Biochemist: The target is the copper chaperone PCu(A)C from Actinomycetes, or possibly one domain of it: MAALVTTAATVAAPLADLVGALVPADDLGDTAEVGPGYVLVVSNVGAAPATATIANPRTVQGLAVDDGTLTVAAGDMGMFPLVRLFRGSAERAAITYDDATDLVVGVVRLEG

The starting design is a 68-residue minibinder: SEEEEEEELEEDEDELRRNYRLMKKFVIQMIEEIDEEKAELILKAFQQFLKNFGKLFDQLDELRKRAQ

Co-folded model of the target and the binder:
Amino acid sequence: MAALVTTAATVAAPLADLVGALVPADDLGDTAEVGPGYVLVVSNVGAAPATATIANPRTVQGLAVDDGTLTVAAGDMGMFPLVRLFRGSAERAAITYDDATDLVVGVVRLEG
Amino acid sequence: SEEEEEEELEEDEDELRRNYRLMKKFVIQMIEEIDEEKAELILKAFQQFLKNFGKLFDQLDELRKRAQ
């Protein structure tokens, strides 16, 4: 499991900041910072769709809250809001993939 | 307590709304500055973001109603 580095996306170079943030997804999953303006980016350079699951450790009145899911078609890019709801015990979100082989992923923090 | 849970859910919804506003601003600024092919990729990604935002928001709203 790898800790993804958060890249600040500025108005001066927003696409370069986004692309520059992407690294190969870890087969055992990744962790990411959460908070205002934090966004998970998944780019699928493979031939089949892949799904990232963002663990939600939250319970409300003893009931579990659904995990986040981001399904990205072959050749597409997907984005998911990394809000504090997904903060795990290490103060980070935990992200897993059904097939990490052809995924590149990153975290960007949008300017507020 | 139920009051504390409701308050936390309200804060979660507010953060999600803030994330949406920041993302919308980012996408609008980016598509004005990049070529059509890259703009299409970013707009597809934004559509997926909106789908996820909507699902999360509906879930939080439902849980908040149950906590009242």

How does it sit?

Structural biologist: It lays two helices against the target. The first runs from the target's R58 and R84 past V39 and L110 to P14 and L15. The second returns along target M77, M79 and F80 toward V65. All structures and binding effects here come from computation, not measurement.

Biochemist: Take K55F+Q59E. In the second helix, K55 has no steady contact, while Q59 lies against target V65 and D66, hydrogen-bonding to the D66 backbone.

Structural biologist: The predicted effect is negative. F55 only grazes target D66, and E59 puts a negative charge beside that aspartate. Repulsion is plausible, though the substitutions aren't separated. The starting design remains the baseline.

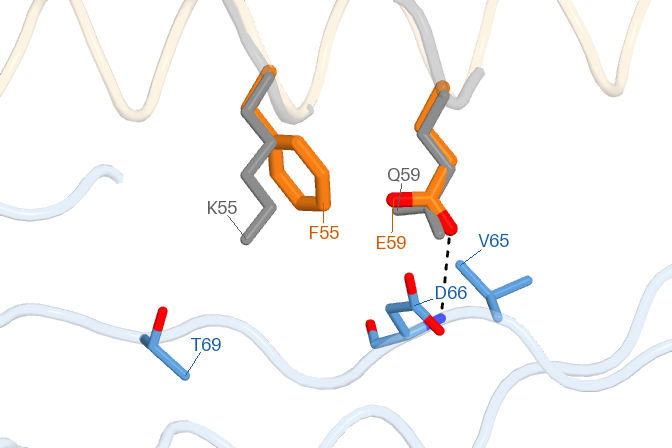
Q59E and K55F near target V65, D66 and T69, with old side chains gray, new ones orange and target residues blue. Throughout, dashed lines are the polar contacts of just the one model drawn; the discussion ignores those that don't recur across predictions.

Biochemist: What about A45E? That second-helix alanine rests on target M77 and M79.

Structural biologist: The predicted effect is strongly negative, and no reliable binding pose emerges. A larger, charged side chain probably fits poorly against those greasy methionines.

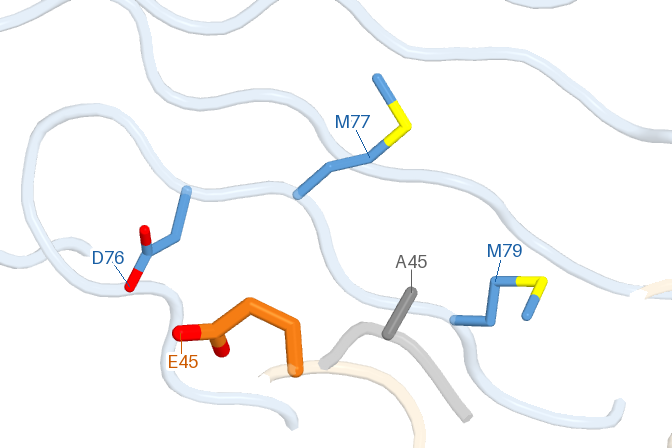
A45E beside target D76, M77 and M79.

Biochemist: In E33A+L60K, the first helix's E33 just brushes target P14, and the second helix's L60 contacts target L85.

Structural biologist: The predicted effect is strongly negative, with no dependable placement. I suspect the lysine, which replaces a hydrophobic contact with a charge, but E33A could contribute.

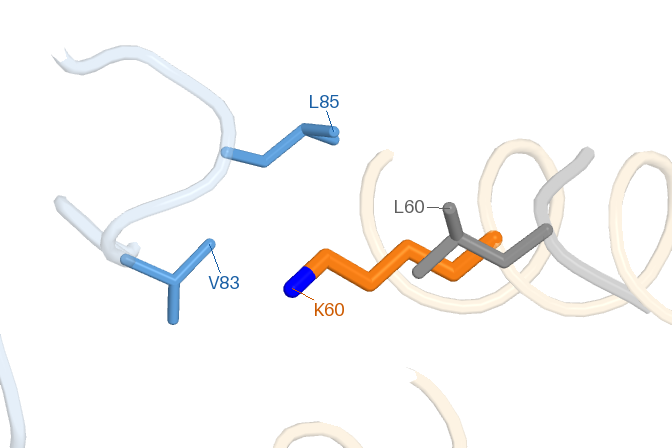
L60K near target V83 and L85, with the variant laid onto the earlier pose.

Biochemist: E15D shortens a first-helix glutamate that touches target G35, P36, V83 and R84 and hydrogen-bonds to the R84 backbone.

Structural biologist: Here the predicted effect is negative. D15 keeps that bond and gains a salt bridge to target R84, but loses G35. Binder E11 and D12 lose their bridges to R84, and binder E8 its backbone bond. Despite some new contacts nearby, the shorter acid seems to unsettle a shared network.

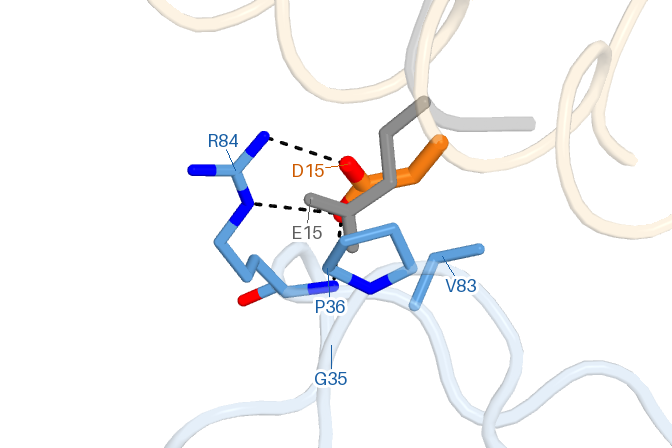
E15D among target G35, P36, V83 and R84.

Biochemist: And M23Q+L56I? M23 in the first helix meets target V39, M79 and L110; L56 in the second meets target F80 and F86.

Structural biologist: The pair has a negative predicted effect. I56 keeps both phenylalanines, while Q23 loses target M79. A polar amide may suit that hydrophobic patch poorly, though isoleucine's lower helix propensity could also matter.

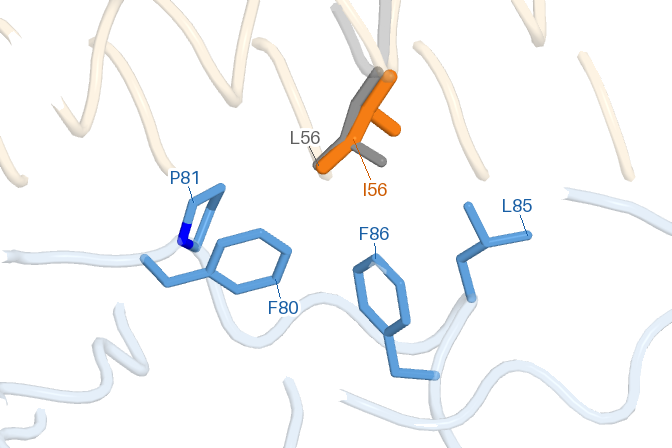
L56I beside target F80, P81, L85 and F86.

Biochemist: R66E reverses a charge near the binder's C-terminus, where the arginine skims target Q61 and L63.

Structural biologist: The predicted effect is neutral, so the baseline stands. E66 skims the same residues and is probably too peripheral for its charge to matter.

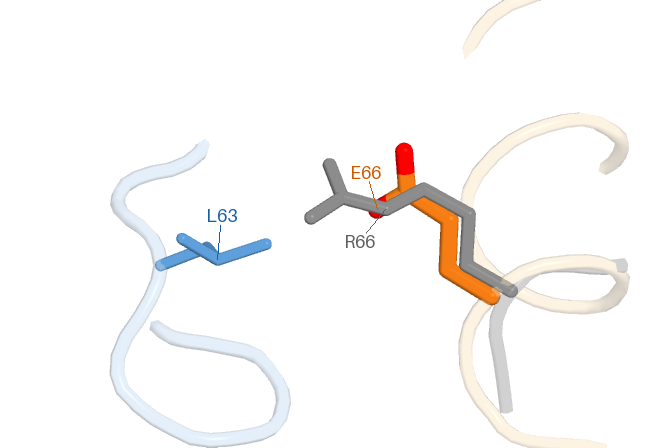
R66E near target L63.

Biochemist: F26W enlarges a first-helix ring that sits against target A9, P14 and L110.

Structural biologist: Its predicted effect is positive, and this becomes the baseline. W26 retains target A9 and L110 and trades P14 for M79. The broader indole probably fills this hydrophobic space better.

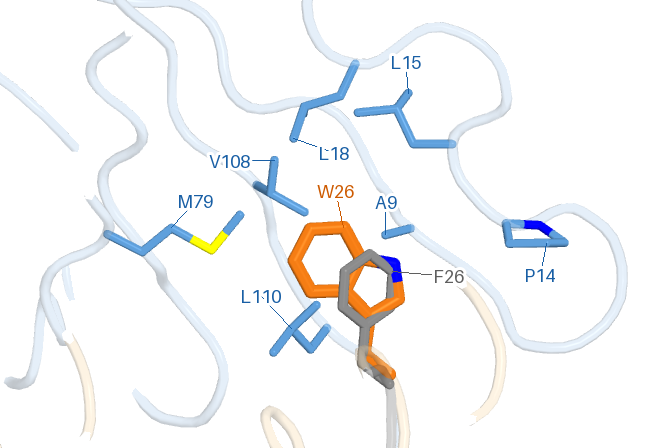
F26W among target A9, P14, L15, L18, M79 and L110.

Biochemist: How does L22R+Q48L fare? L22 touches target L110 and G112. On the other helix, Q48 touches target L70 and hydrogen-bonds to the T71 backbone.

Structural biologist: The predicted effect is positive, and both substitutions join W26 in the baseline. R22 keeps the old contacts, adds target P36 and E111, and hydrogen-bonds to the L110 backbone. L48 stays on target L70 without the hydrogen bond. Arginine's reach toward the target's acidic tail may help, but neither substitution is isolated.

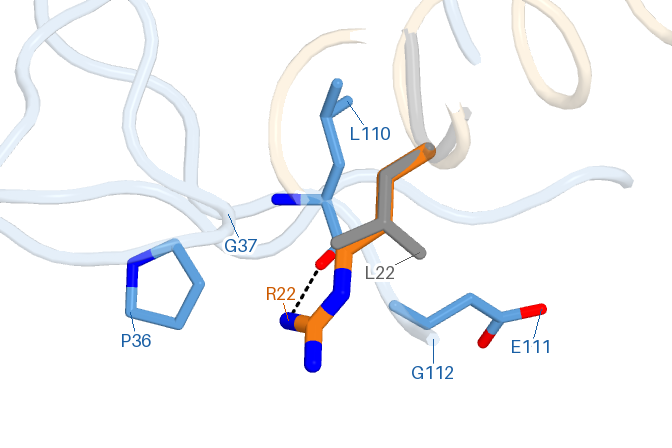
L22R with target P36, G37, L110, E111 and G112.

Biochemist: Consider N19T. This first-helix asparagine hydrogen-bonds to the backbone of target Y38 and lies on P81 and V83.

Structural biologist: The predicted effect is neutral, and N19 stays. T19 instead contacts target G37 and bonds to its backbone, so one polar attachment apparently replaces another.

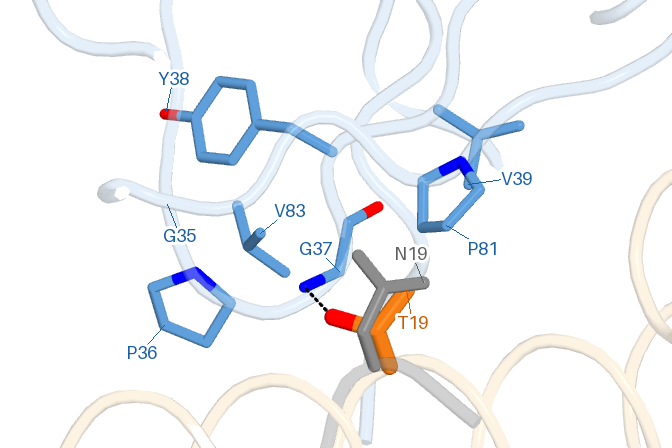
N19T near target G37, Y38, P81 and V83.

Biochemist: M23L changes the methionine lying against target V39, M79 and L110.

Structural biologist: That has a positive predicted effect and is carried forward. L23 keeps the same partners, while binder W26 leaves target M79. The contacts don't explain the gain; perhaps leucine covers the patch with less flexibility to lose.

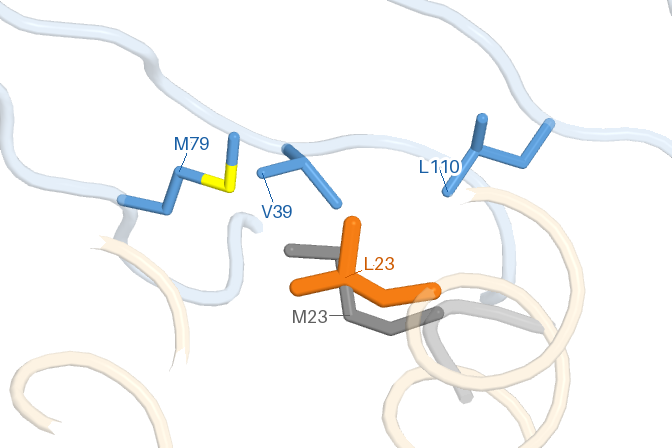
M23L against target V39, M79 and L110.

Biochemist: E8Q removes a charge early in the first helix. E8 forms a salt bridge with target R58 and a backbone hydrogen bond with R84.

Structural biologist: The predicted effect is neutral, leaving the baseline unchanged. Q8 hardly reaches target R58, and binder E15 takes over the salt bridging to R84 from E11 and D12. That rearrangement may compensate.

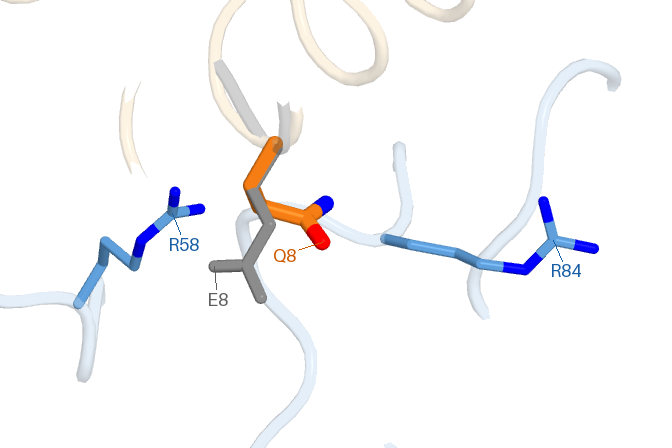
Q8 in place of E8, near target R58 and R84.

Biochemist: L48Y+Q59V alters the second helix where L48 meets target L70 and Q59 meets target V65 and D66.

Structural biologist: The predicted effect is sharply negative, and the binder has no convincing pose. Tyrosine might crowd the target strand, or valine might weaken the helix; I can't distinguish them.

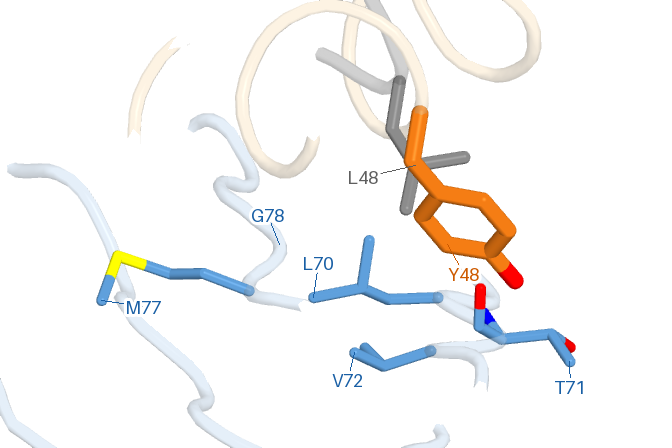
L48Y near target L70, T71 and V72, with the variant laid onto the earlier pose.

Biochemist: What of L41R+K44F? On that same helix, L41 leans on target D76 and M77, while K44 now only grazes D76.

Structural biologist: A strongly negative predicted effect, with no trustworthy pose. Arginine might seem suited to target D76, but losing leucine's contact with M77 could outweigh that. The phenylalanine may also be responsible.

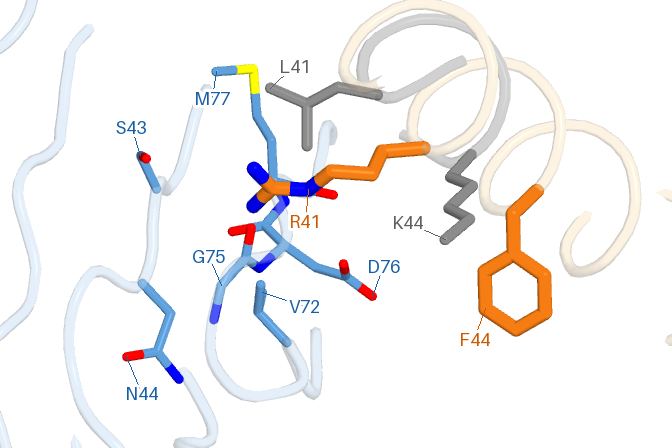
L41R and K44F near target G75, D76 and M77, with the variant laid onto the earlier pose.

Biochemist: N52E replaces a second-helix asparagine that now hydrogen-bonds to the backbone of target T69 and rests on F80.

Structural biologist: The predicted effect is strongly negative, and the placement becomes uncertain. Glutamate is longer and cannot donate a side-chain hydrogen bond, so it probably leaves an unsatisfied charge against the target strand.

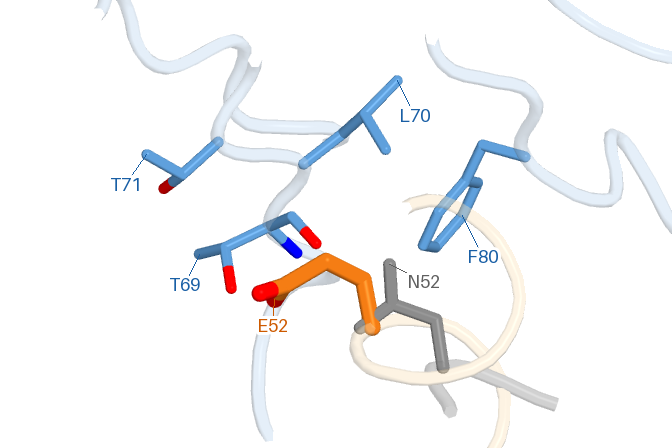
N52E near target T69, L70, T71 and F80, with the variant laid onto the earlier pose.

Biochemist: In the first helix, L9 touches target V60 and R18 touches target P36. What does L9N+R18F do?

Structural biologist: Its predicted effect is heavily negative, without a reliable pose. Asparagine may forfeit useful hydrophobic contact, or phenylalanine may fit badly beside the proline.

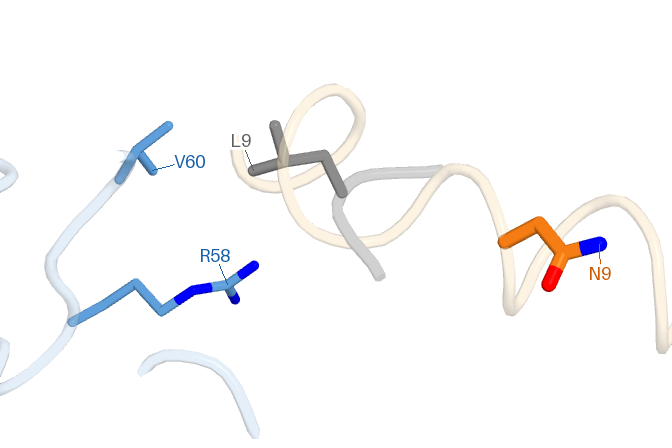
L9N near target R58 and V60, with the variant laid onto the earlier pose.

Biochemist: Take N19T on the baseline containing L23. Here N19 hydrogen-bonds to the backbones of target P36 and Y38 and contacts P36, P81 and V83.

Structural biologist: Again the predicted effect is neutral, and N19 is retained. T19 bonds to target G37, while binder R22 picks up a bond to the target's P36 backbone. This loop seems to offer interchangeable partners.

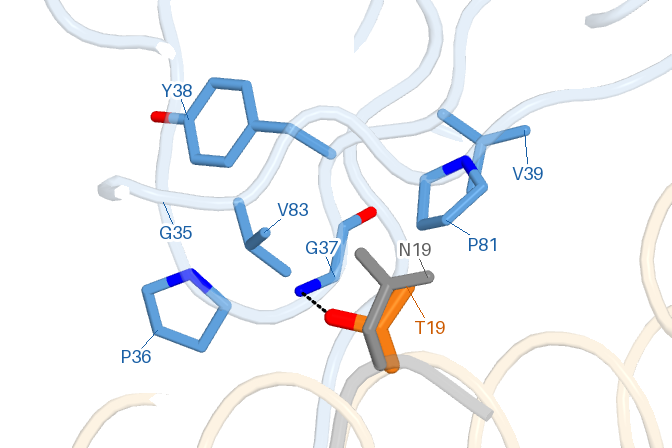
N19T beside target P36, G37, Y38, P81 and V83.

Biochemist: L48A trims the side chain resting on target L70.

Structural biologist: The predicted effect is neutral, so L48 stays. A48 makes only glancing contact with target L70 and M79. Leucine's bulk seems dispensable, hinting that R22 mattered more in their joint gain.

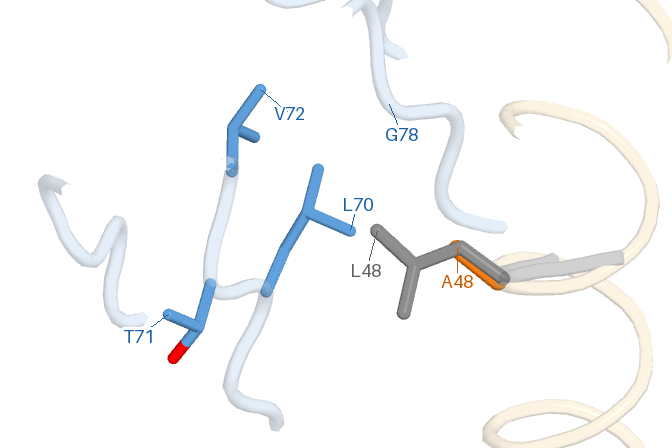
L48A near target L70, T71, V72 and G78.

Biochemist: And E8Y, replacing the glutamate that engages target R58 and R84?

Structural biologist: The predicted effect is strongly negative. Y8 scarcely meets target R58; farther along, binder R22 loses target P36 and binder M30 loses target L15. Glutamine also gives up the salt bridge and is tolerated, so I suspect the bulky ring shifts the helix.

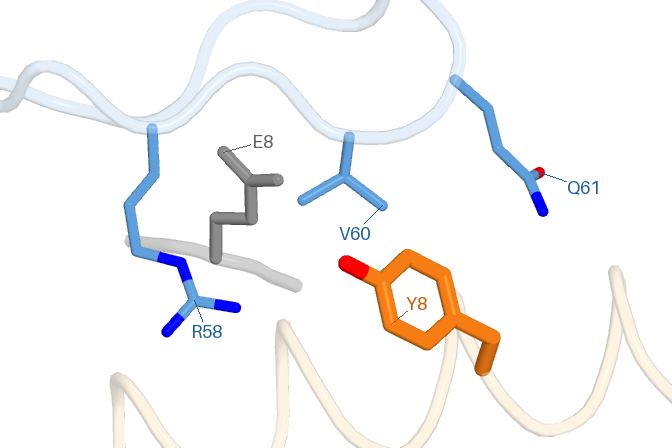
E8Y near target R58, V60 and Q61, with the old binder laid onto the new pose.

Biochemist: L9I+R18E changes the residues touching target V60 and P36, respectively.

Structural biologist: Together their predicted effect is neutral, and the baseline holds. I9 leaves target V60 and brushes R58, while E18 still contacts P36. Neither the V60 contact nor the positive charge looks essential, so lost packing alone is unlikely to explain L9N+R18F.

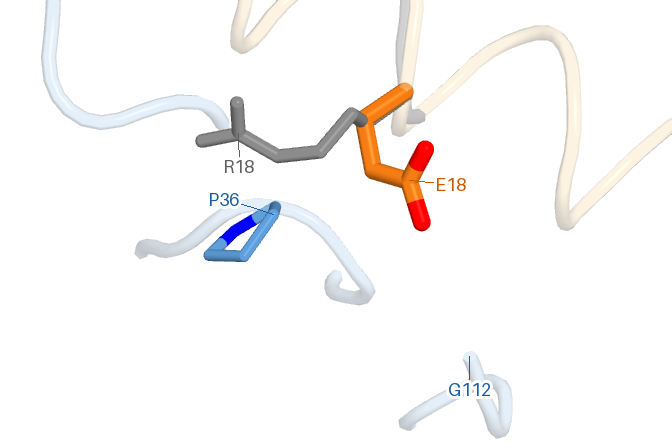
R18E near target P36 and G112.

Biochemist: Which design is best overall?

Structural biologist: The one carrying L22R+M23L+F26W+Q48L. Its combined predicted effect is strongly positive relative to the start, and its interface is confidently modelled: SEEEEEEELEEDEDELRRNYRRLKKWVIQMIEEIDEEKAELILKAFQLFLKNFGKLFDQLDELRKRAQ

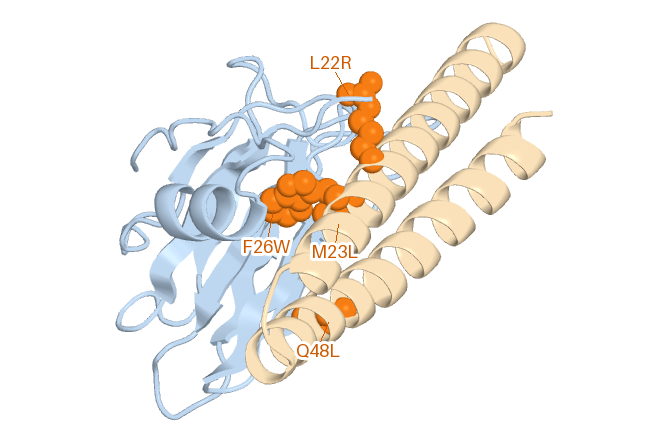
The final complex, with the target pale blue, the binder pale orange and side chains differing from the start as orange spheres.

Biochemist: So what does this target want from a binder?

Structural biologist: The predictions favor a hydrophobic core with polar attachments around it. On the first helix, that means leucine at 23 against target V39, M79 and L110, and tryptophan at 26, which ends up against target A9, P14, L18 and L110. Arginine at 22 probably helps by reaching the target's tail. Binder acids around target R58 and R84 can rearrange, but glutamate beats aspartate at 15. Position 19 accepts asparagine or threonine for backbone hydrogen bonding.

On the second helix, they favor small A45 against the target's methionines and the amide of N52 beside target T69 and F80. Binder F49 lies on target M79, F80 and P81, though its importance is untested. Keeping binder L41, L56, Q59 and L60 is prudent, but that evidence comes only from paired substitutions. Position 48 accepts leucine or alanine, and 66 either charge.

The clearest things to avoid are glutamate at 45 or 52 and tyrosine at 8. More tentatively, the predictions disfavor a polar residue at 23, a charge at 60 and an acid at 59 facing the target's D66.